# Mutating a nanobody against molybdopterin synthase sulfur carrier subunit

The target is molybdopterin synthase sulfur carrier subunit.

Target sequence: MMKVLFFASYREQLNCNELMLSADEQPATLSELRKQLSEKGDDWREVMEDGRTLVAVNQAMTRRDAELKDGDEVAFFPPVTGG

Starting nanobody, numbered sequentially rather than by an antibody scheme: QVQLVESGGGLVQAGGSLRLSCAASGRTDGLKITAWFRQAPGKEREFVAAVVGKDYPLYADSVKGRFTISRDNAKNTVFLQMNSLKPEDTAVYYCAAPTSDGDLLDSDAYAYWGQGTQVTVSS

Co-folded model of the target and the binder:
């Protein structure tokens, strides 16, 4: 399972605190994950296509694309204190 | 207004440990993020770690696995436990809190800063 977390205002905007992705749902990279999530609706697209969205993989902040594997945790944050 | 006070810095040999504290006072009821930055001589401030919301930790890749950030909710205090210290960790460490939108990793997004505490790691 891969866990995807949303914090601050994203929880309300997406009406989602977390997703669990099974093996056949798991993208191979952060870029693919963002694209997959953006297809869930207009609110999701707004968040995932925003260049200011902050991302952490396994609690480490990243500014670059990254490979993802089973068991990883990805967290999305709005820029400082949501808004 | 928020006031931040760091403590716990010092001189330590490589491989050693230090625990930094950041005590927050004043109007703290809206603080959702408390972060640590560090600045080595001749370099810009760089992100080290943050706690988001109640207790979700975030780390720079260079410290992940060696540093642990935590919050004592009862005392408005954030701790940075630094283990396996390296000479490259030598810097002034600053506690910070934001007031505006911006990149969590960008020091310009933070308005409240402590005075800094020196950490020196000798070989």
């Amino acid at each position: 399972m891969m866990k995807v977390l949303f914090f601050a205002s994203y929880r309300e905007q997406l009406n989602c605190n977390e997703l669990m992705l099974s093996a056949d749902e798991q993208p191979a990279t952060l870029s693919e994950l963002r694209k997959q999530l953006s297809e869930k609706g207009d609110d999701w697209r707004e968040v995932m296509e925003d260049g200011r969205t902050l991302v952490a993989v396994n609690q480490a902040m990243t500014r670059r694309d990254a490979e993802l594997k089973d068991g990883d945790e990805v967290a999305f944050f709005p820029p400082v204190t949501g808004g | 207004q928020v006031q931040l006070v760091e403590s716990g810095g010092g001189l330590v040999q490589a491989g050693g440990s230090l625990r930094l504290s950041c005590a927050a006072s004043g109007r703290t009821d809206g603080l959702k993020i408390t972060a640590w930055f560090r600045q080595a001589p001749g370099k810009e401030r760089e992100f080290v770690a943050a706690v988001v919301g109640k207790d979700y930790p975030l780390y720079a890749d260079s410290v992940k696995g060696r540093f642990t950030i935590s919050r004592d909710n009862a005392k408005n205090t954030v701790f940075l436990q630094m283990n396996s210290l390296k000479p490259e960790d030598t810097a002034v460490y600053y506690c910070a809190a934001p007031t505006s939108d911006g990149d969590l990793l960008d020091s310009d997004a933070y308005a409240y800063w402590g005075q800094g505490t020196q950490v020196t790691v000798s070989s």

Every structure and outcome here is a computed prediction, not a measurement.

## Y59D/D101I

The template, our best design so far, is initially the starting nanobody. Its Y59 makes backbone hydrogen bonds with target Q59 and M61, and D101 grazes target P79 and V80. Is Y59D/D101I deleterious?

Result: Yes, binding is predicted to weaken. The mutant cannot be placed reliably, so contacts offer no explanation.

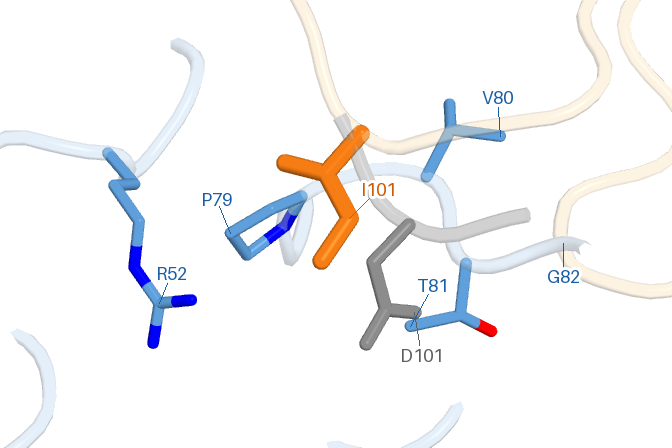
D101I near target P79, V80 and T81, with the old side chain gray, the new one orange and target residues blue. Dashes in these pictures mark polar contacts in a single prediction; a bond that most other predictions lack is treated as absent in the text.

## Y56H

Binder Y56, in CDR2, rests against target L5, F7, A75 and F77 and hydrogen-bonds to E73. What would you expect from Y56H?

Result: Expect weaker binding. No dependable pose emerges; the smaller, more polar ring may cover this hydrophobic patch poorly.

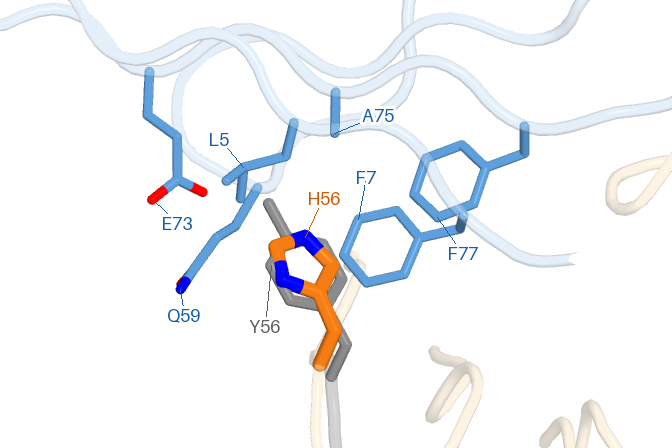
Y56H beside target L5, F7, E73 and F77.

## Y56R/L104F

Binder Y56 covers that same patch, while L104 in CDR3 touches target L54 and M61. If I introduce Y56R/L104F, does binding go down?

Result: Yes, predicted binding drops, and the pose is uncertain. A charge among hydrophobic residues could be costly, though this mutant cannot separate the two mutations.

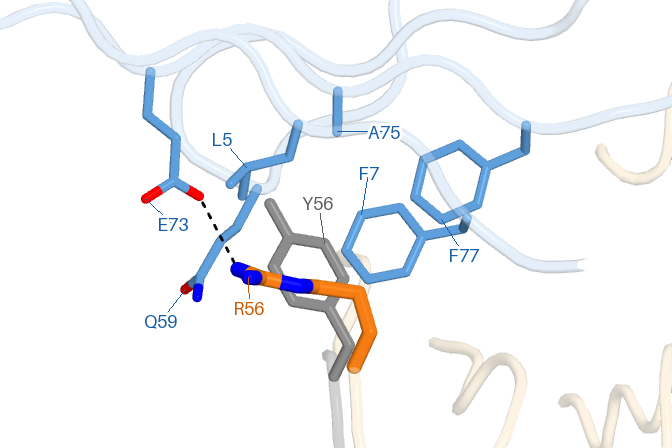
Y56R beside target L5, F7, E73 and F77.

## Y56M/P98Y/G102W

Besides Y56, this changes binder P98, which leans on target V80, and G102, whose backbone bonds to V80. Will Y56M/P98Y/G102W bind worse?

Result: Yes, far worse in the prediction, with no trustworthy pose. Losing the ring at 56 or crowding target V80 could be responsible.

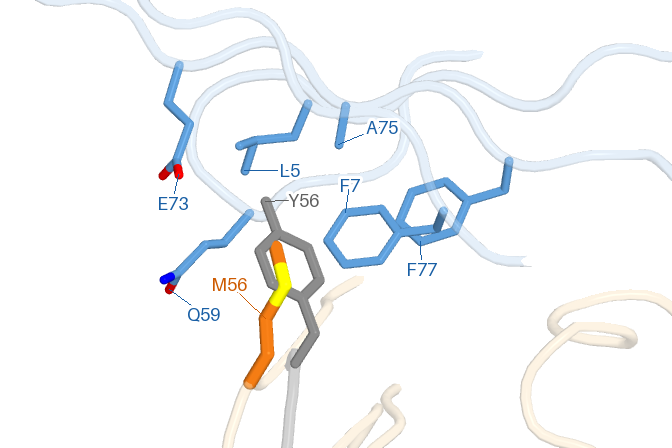
Y56M beside target F7, E73 and F77.

## L58V/D103N/L104F

Binder L58 contacts target Q59, M61 and F77, D103 forms a salt bridge with target R63, and L104 meets target L54 and M61. Is it correct that L58V/D103N/L104F outperforms the template?

Result: Correct; the predicted gain is large, and this becomes the template. V58 keeps target M61 and F77, N103 trades the salt bridge for contact with target L54, and F104 adds target F77. Hydrophobic packing probably improves, though individual contributions are not separated here.

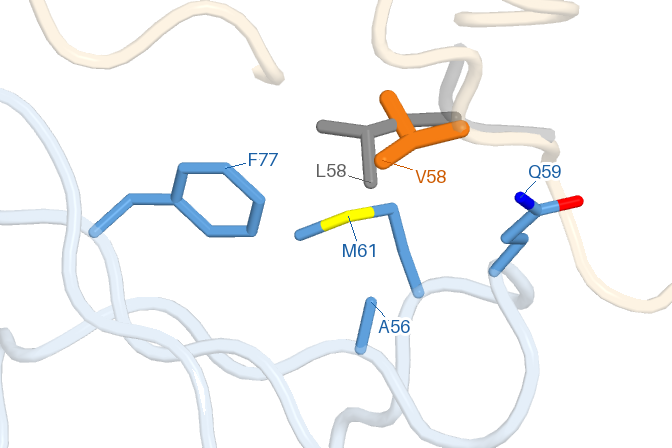
L58V beside target Q59, M61 and F77.

## Y56M/P57V/F104R

Binder Y56 covers the patch around target F7, P57 touches target Q59, and F104 lies against target L54, M61 and F77. Is Y56M/P57V/F104R worth trying?

Result: Probably not; binding is predicted to fall sharply, and placement becomes unreliable. Removing two aromatic rings from hydrophobic surfaces is a plausible cause.

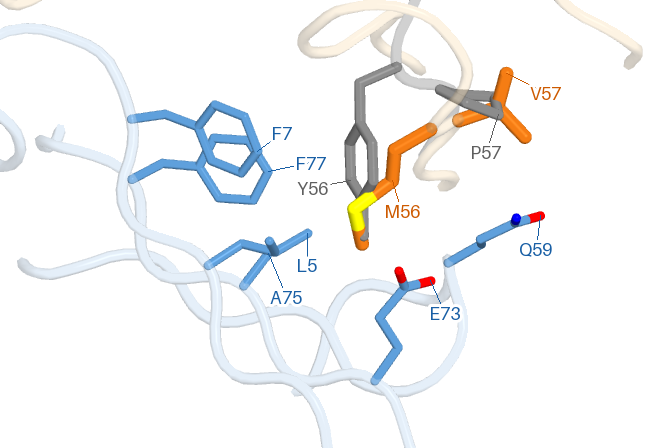
Y56M/P57V beside target F7, Q59 and F77.

## V58T/Y59N/D101Y

Binder V58 touches target M61 and F77, Y59 pairs with the target backbone, and D101 brushes target A8 and V80. Is V58T/Y59N/D101Y deleterious?

Result: Yes, it is predicted to be strongly deleterious. With three mutations and no dependable pose, the cause is unresolved.

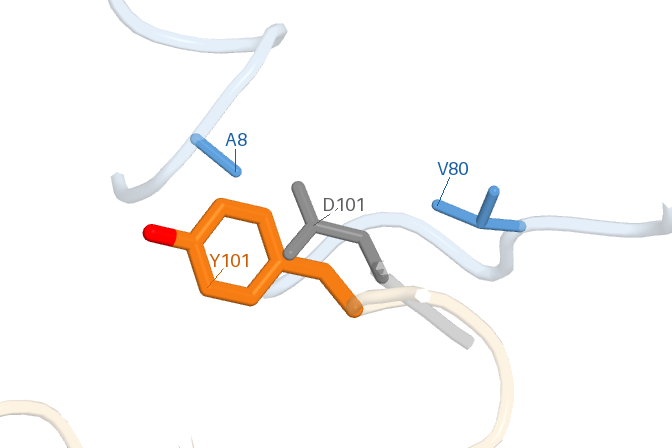
D101Y near target A8 and V80, with the mutant laid onto the template's pose.

## F104L

Binder F104 sits against target L54, M61 and F77. What would you expect from restoring leucine with F104L?

Result: Expect weaker binding. Leucine reaches the same residues, but binder K64 loses contact with target A60. The broader ring probably fills this site better.

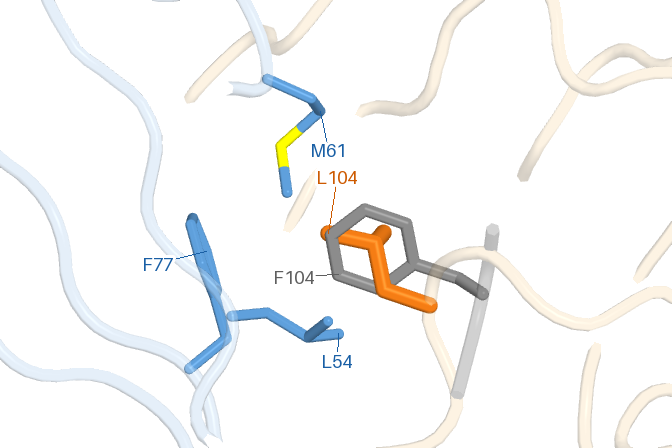
F104L beside target L54, M61 and F77.

## V52M/L105I

Binder V52 touches target F77, and L105 touches target M61. Does binding go down with V52M/L105I?

Result: Yes, it is predicted to drop. Both contacts persist and I105 adds target R63, so the contacts do not explain the loss.

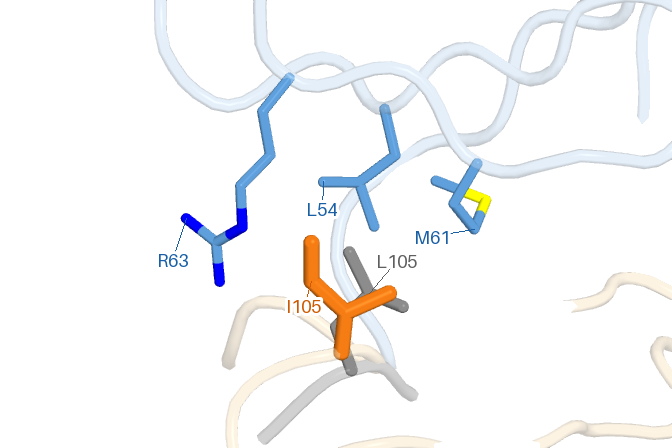
L105I beside target L54, M61 and R63.

## F104V

The template's F104 still spans target L54, M61 and F77. Is F104V going to bind worse?

Result: Yes, predicted binding is worse. Valine keeps target L54 and M61 but exchanges F77 for V80. Like leucine, it suggests that a smaller hydrophobic side chain fits less well than the ring.

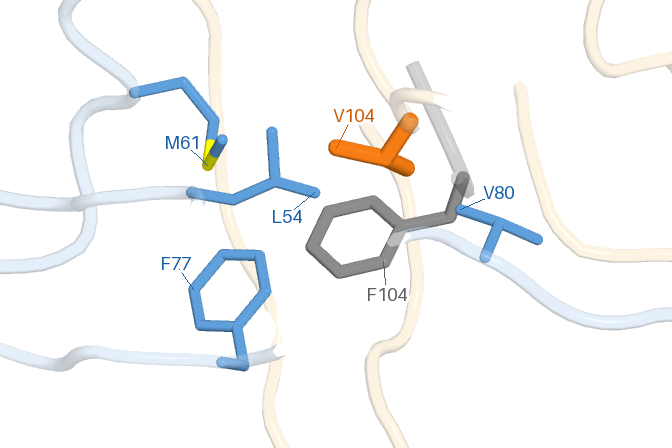
F104V beside target L54, M61, F77 and V80.

## G53D/D101Y

Binder G53 has no steady target contact, and D101 only skims target A8 and V80. Is it correct that G53D/D101Y outperforms the template?

Result: Correct; predicted binding improves, and both mutations join the template. D53 touches target F7 and forms a salt bridge with R11 on a target helix, while Y101 settles against target loop residues A8 and P78. Either or both may help by widening the interface.

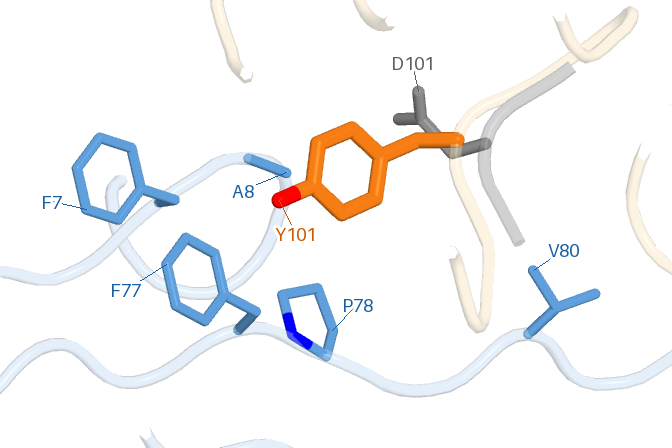
D101Y beside target A8, P78 and V80.

## A109L

Binder A109, in CDR3, makes no consistent contact with the target. Is A109L worth it?

Result: Probably, yes. A gain is predicted, and the template takes on A109L. Leucine makes no steady contact either, but binder Y101 gains a hydrogen bond to the backbone of target P78. The effect may be indirect, through the shape of CDR3.

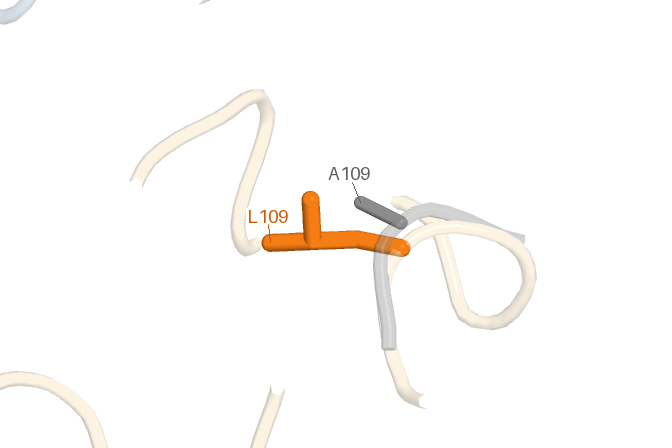
A109L, with no target residue close enough to draw.

## D53Y/Y56S/S100G

Binder D53 engages target F7 and R11, Y56 covers the hydrophobic patch and bonds to target E73, and S100 grazes target T81. Is D53Y/Y56S/S100G deleterious?

Result: Yes, a large loss is predicted, with no reliable pose. Giving up both the salt bridge and the ring at 56 is a likely reason.

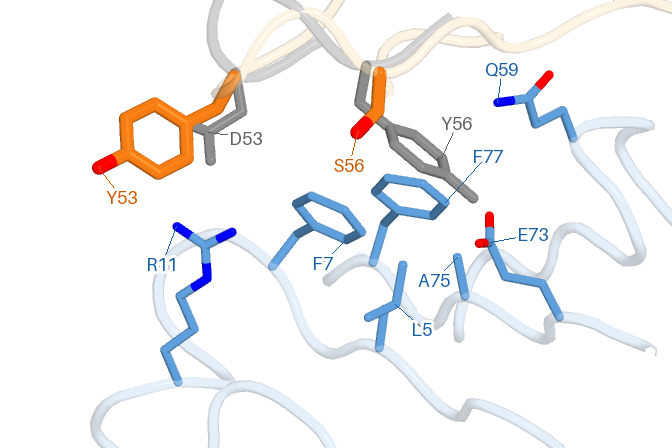
D53Y/Y56S near target F7, R11 and E73, with the mutant laid onto the template's pose.

## Y56H/Y59S/Y101S

Binder Y56 spans the patch around target F7, and Y59 pairs with target Q59 and M61. Binder Y101 touches target A8 and hydrogen-bonds to P78 and T81. What would you expect from Y56H/Y59S/Y101S?

Result: Expect much weaker binding. H56 retains only target F7 and F77, S101 merely brushes target V80 and T81, and binder K64 loses target Q59. S59 keeps the backbone pairing, which apparently cannot make up for the lost packing.

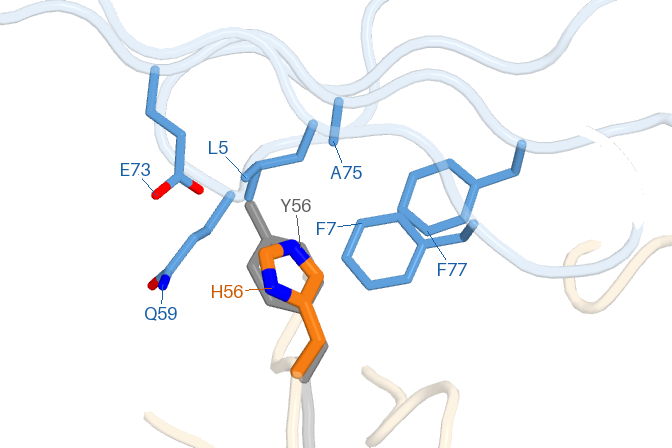
Y56H beside target F7, E73 and F77.

## Y101R/N103S

Binder Y101 lies against target A8 and P78, while N103 touches target L54 and shares a backbone hydrogen bond with P79. If I introduce Y101R/N103S, does binding go down?

Result: Yes, predicted binding drops steeply. R101 finds no steady partner, S103 only grazes target L54 and P78, and binder D53 loses target F7. This stretch of CDR3 seems to lose its hold.

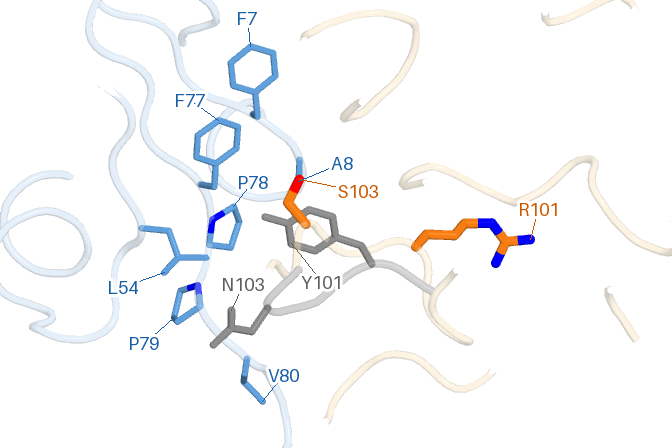
Y101R/N103S near target A8, L54, P78 and P79.

## Y101K

Here binder Y101, with its contacts to target A8, P78 and T81, changes alone. Will Y101K bind worse?

Result: Yes, it is predicted to be far worse. Lysine just skims target V80 and T81, suggesting that a flexible, charged chain cannot replace tyrosine's ring and hydroxyl.

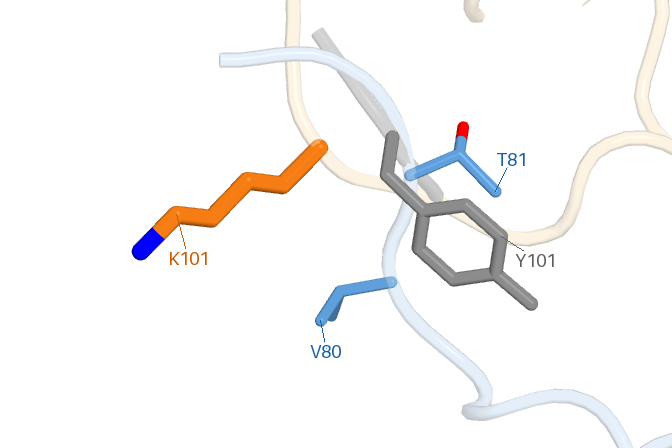
Y101K near target V80 and T81, with the template laid onto the mutant's pose.

## V58L/N103D

Binder V58 contacts target M61 and F77, and N103 contacts target L54 and P79. Is it correct that V58L/N103D, which restores two starting residues, outperforms the template?

Result: Incorrect; it is predicted to underperform by a wide margin. D103 regains the salt bridge to target R63, and L58 regains target Q59. Binder K64 and L105 add contacts with target N58 and R63, respectively. However, the backbone bond to target P79 disappears, binder D53 leaves target F7, and binder Y56 and Y59 stop packing against target Q59. Overall fit may matter more than this salt bridge.

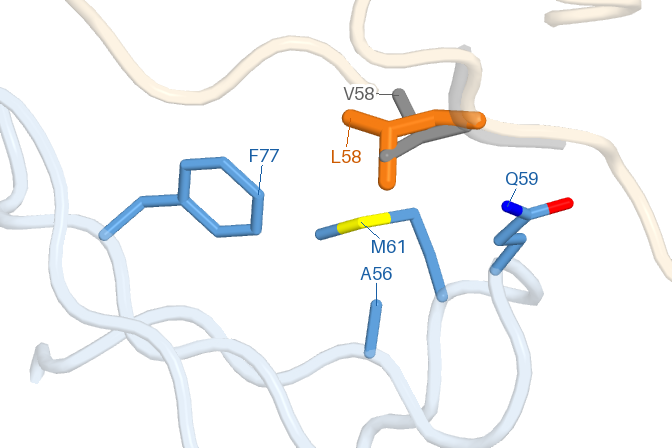
V58L beside target Q59, M61 and F77.

## What does this target want from a binder?

The best design carries G53D/L58V/D101Y/D103N/L104F/A109L. Its interface is confidently modelled, and it is predicted to bind far better than the start.

Final sequence: QVQLVESGGGLVQAGGSLRLSCAASGRTDGLKITAWFRQAPGKEREFVAAVVDKDYPVYADSVKGRFTISRDNAKNTVFLQMNSLKPEDTAVYYCAAPTSYGNFLDSDLYAYWGQGTQVTVSS

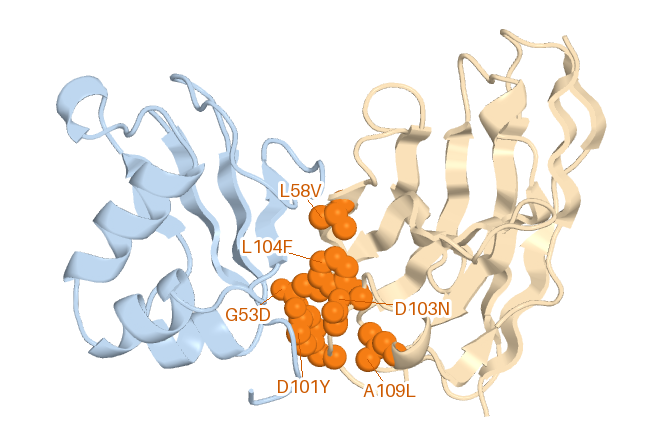
The final complex, with the target pale blue, the binder pale orange and side chains that differ from the start as orange spheres.

The predictions favor aromatic side chains at three binder positions. Y56 covers the target's strand residues L5, F7, A75 and F77 while bonding to E73. F104 lies across target L54, M61 and F77, and Y101 meets the target loops at A8 and P78.

Around these, they favor compact V58 with neutral N103, supported as a pair, and keeping Y59, whose backbone pairs with target Q59 and M61. Acidic D53 complements target R11, although its benefit is never isolated, and L109 appears to help from outside the interface.

They argue against smaller or charged residues at binder positions 56, 101 and 104, and against restoring L58 and D103 together, even though that recovers a salt bridge to target R63.